# Side-chain changes in a nanobody against a NUDIX hydrolase

The target is a NUDIX hydrolase from Pelagibacterium: MKPDACSIALFHNLSVFIIQRRYEPFRGLWTLPGGRIEAGESPSECVTRELFEETGFLIEMPRHVLTETIGKGDKRFKLAVFAAIHPFRAPLPSDEIMAWDWTEPDHFAGLETTPNLGKIVRACAAHLEMYDGDL

The starting nanobody, numbered sequentially and not by an antibody scheme: QVQLQESGGGLVQAGGSLRLSCAASGYTVSTRASGWYRQAPGKEREFVAAILVSGMTIYADSVKGRFTISRDNAKNTVYLQMNSLKPEDTAVYYCAAYDVETNDPDYWGQGTQVTVSS

Folding the sequences together gives this model.
Amino acid sequence: MKPDACSIALFHNLSVFIIQRRYEPFRGLWTLPGGRIEAGESPSECVTRELFEETGFLIEMPRHVLTETIGKGDKRFKLAVFAAIHPFRAPLPSDEIMAWDWTEPDHFAGLETTPNLGKIVRACAAHLEMYDGDL
Amino acid sequence: QVQLQESGGGLVQAGGSLRLSCAASGYTVSTRASGWYRQAPGKEREFVAAILVSGMTIYADSVKGRFTISRDNAKNTVYLQMNSLKPEDTAVYYCAAYDVETNDPDYWGQGTQVTVSS
């Protein structure tokens, strides 16, 4: 399966890093940082590049957690989702990001989010706990 | 103690090439990410390129296709090959090492001047 895009859940303790998208798709919604995979780029390389470009956060060896089809009809795309541990800090945000936050998933109910954000984030947290034992 | 020393800067005509070197001591260059940043007079320091532990490279859009970051583990040295140089590449270039705990560019060299004349 070849994913079209990638995103990453960065954790510090129980908080996850989220962004509010400036552009389509999902303009104005809260979601994980990420972007489209470029030609010749692996999903892991994509997520590392996109995260750095959007936030200035550098990660080594993010863990692939799942790949999920997002959207409906002819606007569907395959999203590879990664996870990593990261220090709690403010990004250097790009113009693609309207806002950002480090927040616990329990607070997602008060936000306008992309579909399945809570489910995806919980899967990422569980994956890291099974392999690292840290969060 | 982490120490970084840049060399290889100088004056070059537009369209020319230079190779910058960053000799590292106090750690092994393969064990953390390294980067190159630059600062032109009156401007903020900006990212140029990084090489990760994995060997993956990241470039600023302004230098993609013209600059190449690499490392030589035997010499404990990071390089920046700069081709097709433009006057807007004129800056002091800094080598950086990323902290293994925070992944911030916490360690810096003194810088080397690159001047590209038209």
């Amino acid at each position: 399966m070849k994913p079209d895009a990638c995103s990453i859940a960065l954790f510090h303790n129980l908080s996850v890093f989220i962004i509010q998208r400036r552009y389509e798709p999902f303009r104005g919604l809260w979601t994980l940082p990420g972007g489209r995979i470029e030609a010749g780029e692996s999903p892991s390389e994509c997520v590392t590049r996109e995260l750095f470009e959007e936030t200035g956060f550098l990660i080594e060896m993010p863990r692939h957690v799942l790949t999920e089809t997002i959207g409906k009809g002819d606007k569907r795309f395959k999203l590879a989702v990664f996870a990593a541990i990261h220090p709690f800090r403010a990004p250097l945000p790009s113009d693609e990001i309207m806002a950002w936050d480090w927040t616990e998933p329990d607070h997602f109910a008060g936000l306008e989010t992309t579909p399945n954000l809570g489910k995806i984030v919980r899967a990422c947290a569980a994956h890291l706990e099974m392999y690292d034992g840290d969060l | 103690q982490v120490q970084l020393q840049e060399s290889g800067g100088g004056l070059v005509q537009a369209g020319g090439s230079l190779r910058l070197s960053c000799a590292a001591s106090g750690y092994t260059v393969s064990t953390r990410a390294s980067g190159w940043y630059r600062q032109a007079p009156g401007k903020e320091r900006e990212f140029v390129a990084a090489i990760l532990v994995s060997g993956m490279t990241i470039y600023a859009d302004s230098v993609k296709g013209r600059f190449t970051i690499s490392r030589d583990n035997a010499k404990n040295t990071v390089y920046l090959q700069m081709n097709s140089l433009k006057p807007e590449d004129t800056a002091v270039y800094y080598c950086a090492a990323y902290d293994v705990e925070t992944n911030d560019p916490d360690y810096w060299g003194q810088g080397t001047q690159v001047t590209v004349s038209s």

All structures and outcomes here are computed predictions, and none has been measured in an experiment.

## Round 1. Leucine 52 to phenylalanine

Binder Leu52, in CDR2, rests against target Leu58 and Glu60. The predicted outcome of changing it to phenylalanine is a large loss in engagement of the target. The variant has no reliable placement, which suggests that the ring is too bulky for the space leucine occupies.

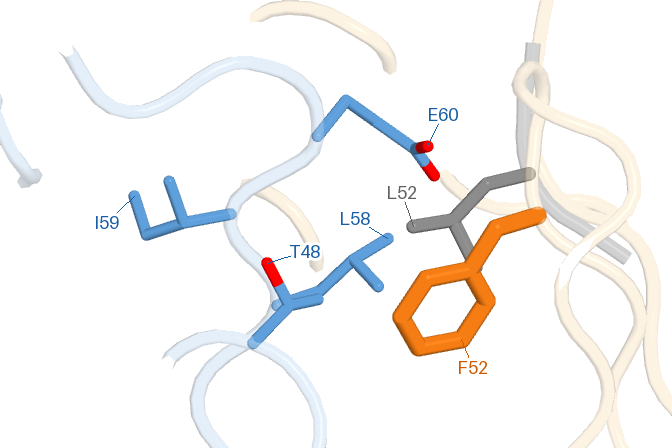
Leucine 52 to phenylalanine, with the old side chain gray, the new one orange, and target Thr48, Leu58, Ile59 and Glu60 blue. Only one of the repeated predictions is pictured each time, with dashes for its possible hydrogen bonds; a bond that most other predictions lack is treated as absent in the text.

## Round 2. Aspartate 104 to glutamate

In CDR3, binder Asp104 forms a salt bridge with target Arg89. Against the working design, still the starting sequence, the glutamate variant is predicted to be about equivalent. Glu104 keeps the bridge and also lies against Arg89, but the extra reach appears to add little. Aspartate stays.

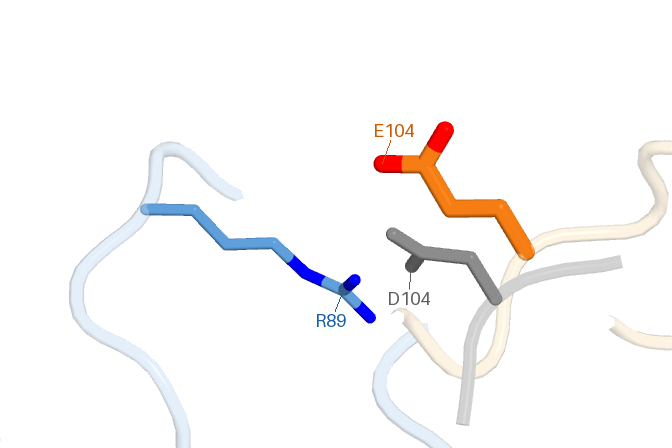
Aspartate 104 to glutamate, beside target Arg89.

## Round 3. Isoleucine 58 to leucine and glutamate 101 to aspartate

Binder Ile58, in CDR2, contacts target Phe52, while binder Glu101, in CDR3, only grazes target Pro87. The variant with both changes is predicted to bind more tightly than the working design, and replaces it.

The binder's new Leu58 reaches target Arg49 as well as Phe52, whereas Asp101 remains marginal. Leucine's branch, farther from the backbone, may fit this target helix better, although neither change is tested alone.

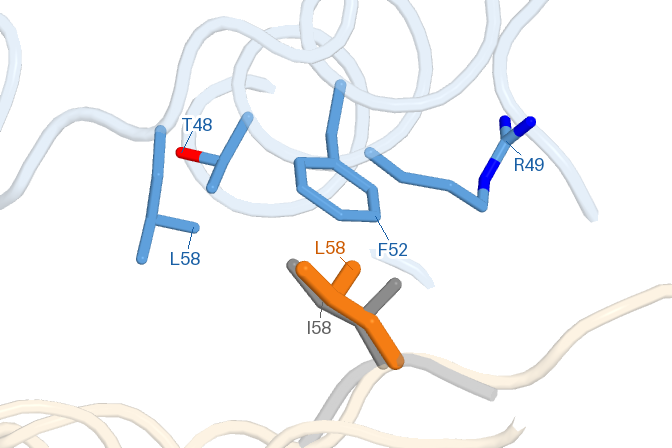
Isoleucine 58 to leucine, near target Thr48, Arg49, Phe52 and Leu58.

## Round 4. Leucine 52 to histidine

Histidine replaces the binder leucine that touches target Leu58 and Glu60. In the prediction, the change seems to hurt badly, and it is dropped. No dependable bound arrangement emerges. Histidine, like phenylalanine, is a rigid ring, so shape may be the shared problem, with polarity a further cost beside a target leucine.

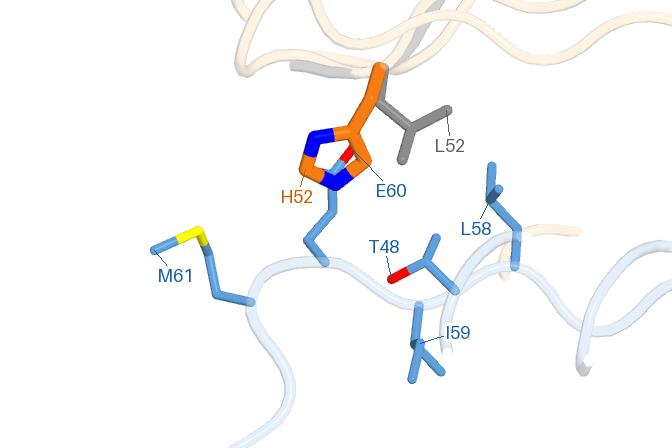
Leucine 52 to histidine, laid onto the earlier design's pose, with target Thr48, Leu58, Ile59, Glu60 and Met61.

## Round 5. Leucine 58 to glutamate

This round looks at glutamate in place of binder Leu58, which lies against target Arg49 and Phe52. The predicted call is sharply reduced binding, so leucine stays. The complex is too uncertain to show contacts. Glutamate could in principle pair with Arg49, but burying a charge against Phe52 probably costs more than that pairing returns.

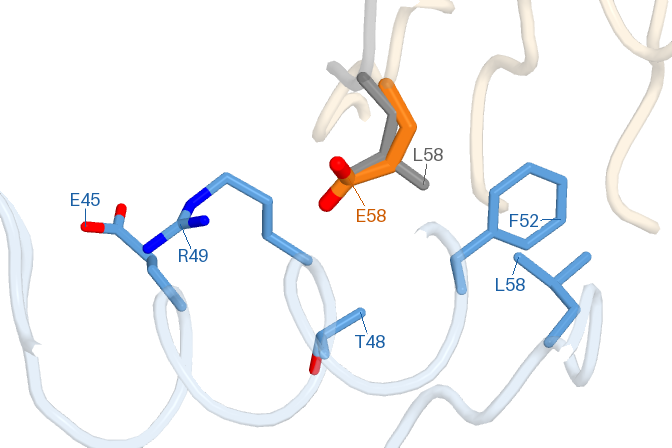
Leucine 58 to glutamate, among target Glu45, Thr48, Arg49, Phe52 and Leu58.

## Round 6. Leucine 58 to phenylalanine and aspartate 104 to tryptophan

Aromatic residues replace binder Leu58, which contacts target Arg49 and Phe52, and binder Asp104, the partner of target Arg89. The computed outcome for engagement is a large loss, and the pair is discarded. The binder cannot be placed with confidence, and this round alone does not tell which change is responsible.

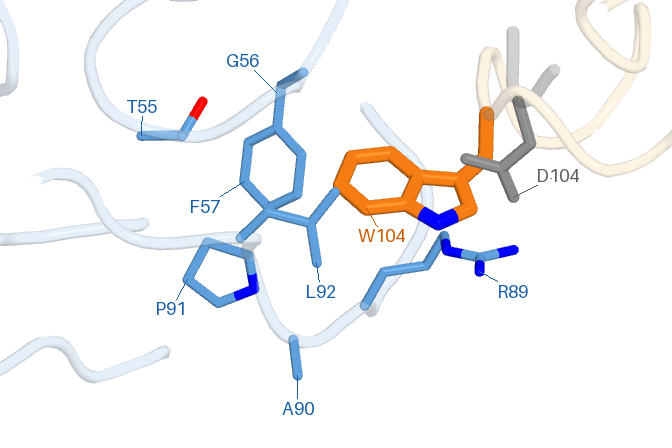
Aspartate 104 to tryptophan, with target Thr55 to Phe57 and Arg89 to Leu92.

## Round 7. Aspartate 104 to tryptophan

Binder Asp104, salt-bridged to target Arg89, now changes to tryptophan alone. Compared with the working design, predicted binding is far stronger, and the change is carried forward.

Trp104 spreads across target Gly56, Phe57, Arg89 and Leu92. Elsewhere, binder Ser54 gains a backbone hydrogen bond to target Glu60, and binder Asn103 eases away from target Leu58. Covering two target loops with a broad indole ring is probably worth more than an exposed salt bridge. The result also implicates phenylalanine at binder position 58 in the previous loss.

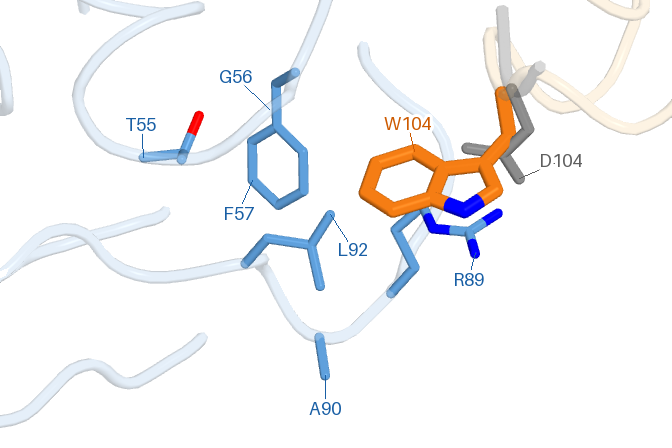
Aspartate 104 to tryptophan, with target Thr55, Gly56, Phe57, Arg89, Ala90 and Leu92.

## Round 8. Serine 54 to tyrosine and asparagine 103 to glycine

Binder Ser54, in CDR2, makes its backbone hydrogen bond to target Glu60, and binder Asn103, in CDR3, lightly brushes target Leu58, His86 and Pro87. The double variant is expected to bind much less tightly than the working design and is set aside.

Tyr54 lies against target Glu60 and Met61 without the hydrogen bond, while Gly103 hardly reaches target Leu58 and Arg89. The missing bond or a more flexible CDR3 could be responsible, but this round cannot separate them.

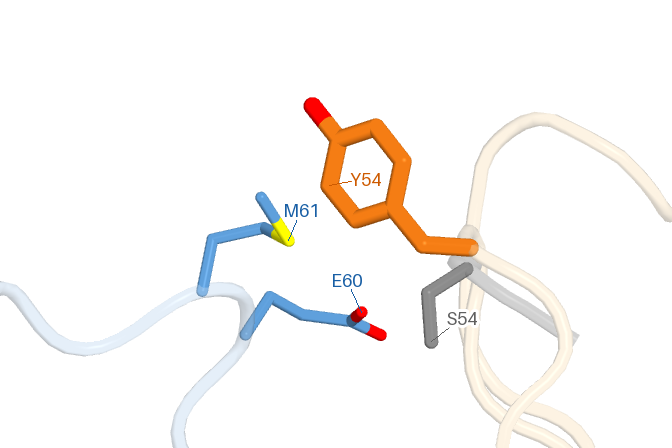
Serine 54 to tyrosine, beside target Glu60 and Met61.

## Round 9. Tryptophan 104 to glutamate

Binder Trp104 covers target Gly56, Phe57, Arg89 and Leu92. The change to glutamate seems to hurt predicted binding greatly, so tryptophan remains. Glu104 contacts only Arg89, forming a salt bridge, and binder Asn103 settles back onto target Leu58. Charge pairing apparently cannot replace the surface that the ring buries.

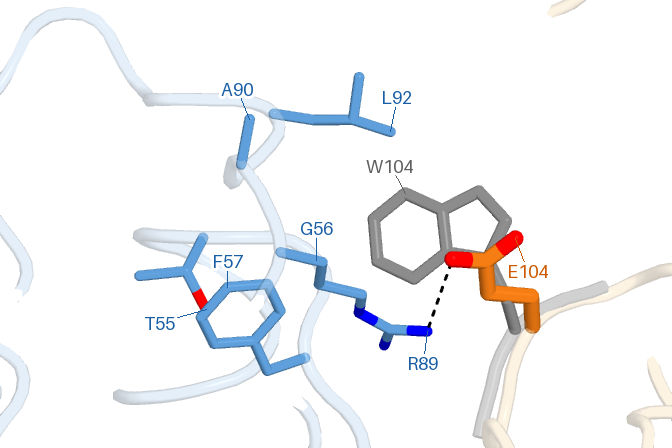
Tryptophan 104 to glutamate, near target Gly56, Phe57, Arg89 and Leu92.

## Round 10. Tyrosine 98 to arginine

Here arginine replaces binder Tyr98, a CDR3 residue that leans on target Leu58. The prediction is reduced binding, and tyrosine is kept. Arg98 still touches target Leu58 and adds a hydrogen bond to the backbone of target Gly56, while binder Asp61 no longer sits near the like charge of target Glu53. These seemingly favorable contacts do not explain the loss.

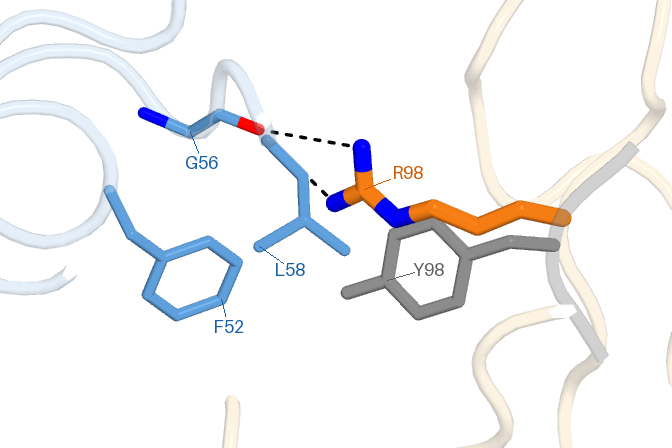
Tyrosine 98 to arginine, with target Phe52, Gly56 and Leu58.

## Round 11. Tyrosine 98 to glutamate and asparagine 103 to histidine

Binder Tyr98 rests on target Leu58, and binder Asn103 skims target Leu58, His86 and Pro87. The modelled outcome of changing both is a large loss of engagement, and neither change is kept. No trustworthy pose is found. A carboxylate beside the target's nonpolar Leu58 is a plausible cause, but the histidine may also contribute.

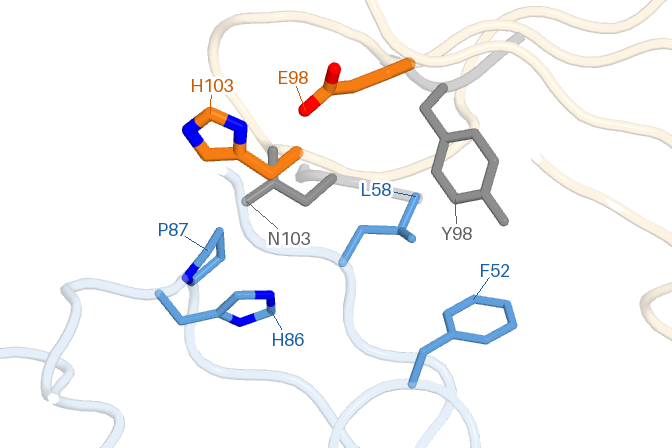
Tyrosine 98 to glutamate and asparagine 103 to histidine, with target Phe52, Leu58, His86 and Pro87.

## Round 12. Leucine 52 to proline

Proline takes the place of binder Leu52, which spans target Leu58 and Glu60. Relative to the working design, computed binding is weaker, so leucine is retained. Pro52 keeps the contact with target Leu58 but loses Glu60, while binder Asn103 gains contact with target His86. The compact side chain seems to fit where the aromatic rings do not, yet fills the site less fully than leucine.

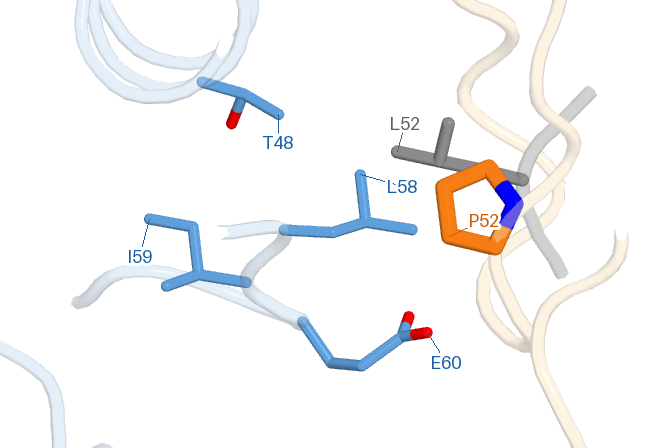
Leucine 52 to proline, near target Thr48, Leu58, Ile59 and Glu60.

## Round 13. Tryptophan 104 to valine

A small hydrophobic residue replaces binder Trp104 and its contacts with target Gly56, Phe57, Arg89 and Leu92. The valine variant is predicted to bind less tightly than the working design and is not adopted.

Val104 reaches only Arg89. Binder Ser54 loses its hydrogen bond to target Glu60, and binder Asn103 returns to target Leu58. Nonpolar character alone seems insufficient here without the breadth of the indole.

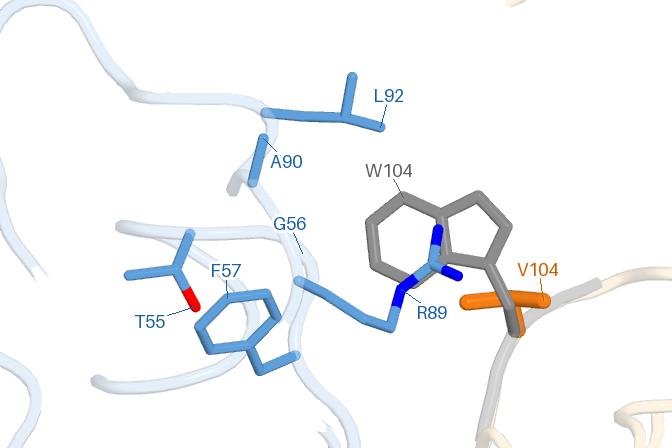
Tryptophan 104 to valine, near target Gly56, Phe57, Arg89 and Leu92.

## Round 14. Asparagine 103 to glutamine

Binder Asn103 has only glancing contact with target Leu58, His86 and Pro87. Lengthening it to glutamine seems to help predicted binding, and the change joins the working design. Gln103 hydrogen-bonds to the backbone of target Leu58 and lies against His86 and Pro87. The added methylene probably lets it engage both sites at once.

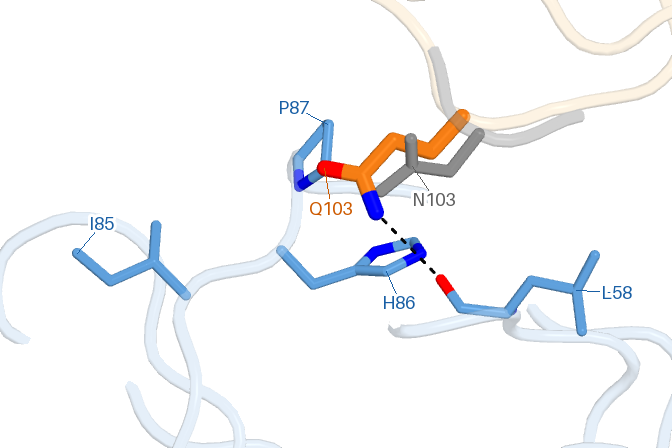
Asparagine 103 to glutamine, with target Leu58, Ile85, His86 and Pro87.

## Round 15. Serine 54 to tyrosine

This round examines tyrosine alone in place of binder Ser54, which has a backbone hydrogen bond to target Glu60. The predicted call is essentially unchanged binding, and serine stays. Tyr54 exchanges the bond for packing against target Glu60 and Met61, apparently an even trade. This points toward glycine 103 as the cause of the loss in round 8, although the presence of Gln103 makes the comparison indirect.

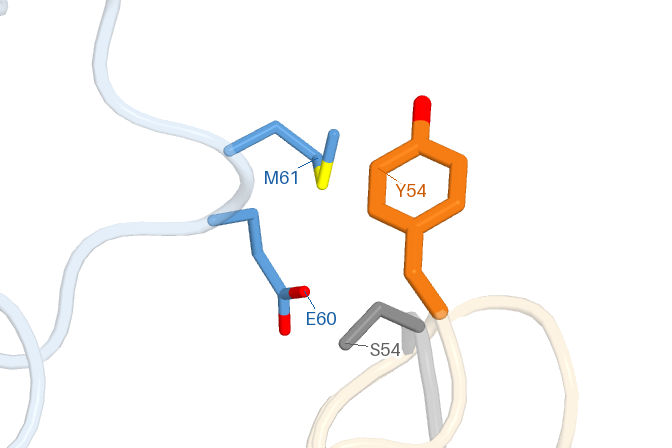
Serine 54 to tyrosine, next to target Glu60 and Met61.

## The final design and what the target wants

The best design overall is the one from round 14: QVQLQESGGGLVQAGGSLRLSCAASGYTVSTRASGWYRQAPGKEREFVAAILVSGMTLYADSVKGRFTISRDNAKNTVYLQMNSLKPEDTAVYYCAAYDVDTQWPDYWGQGTQVTVSS

It carries isoleucine 58 to leucine, glutamate 101 to aspartate, asparagine 103 to glutamine and aspartate 104 to tryptophan. It is predicted to bind far better than the starting nanobody, with a confidently modelled interface.

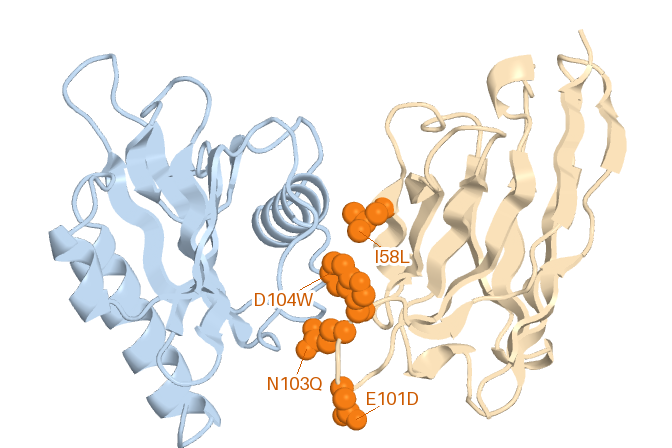
The whole final complex, with the target pale blue, the binder pale orange and the side chains that differ from the start as orange spheres.

In CDR3, the predictions favor a broad aromatic side chain at binder position 104, where tryptophan covers target Gly56, Phe57, Arg89 and Leu92. They also favor glutamine at 103, long enough to reach the backbone of target Leu58 along with His86 and Pro87, and tyrosine at 98 against target Leu58.

In CDR2, they favor medium aliphatic side chains: leucine at 52 against target Leu58 and Glu60, and leucine at 58 against target Arg49 and Phe52. Position 54 accepts serine or tyrosine. Binder Phe47, Val53 and Met56 complete the modelled interface, meeting target Phe52, Glu60, and Glu45 with Thr48, respectively, but their preferences are untested.

The predictions disfavor aromatic rings or proline at binder position 52, glutamate and probably phenylalanine at 58, arginine and possibly glutamate at 98, and probably glycine at 103. At 104, they disfavor giving up the ring for either a small hydrophobic group or a salt bridge to target Arg89.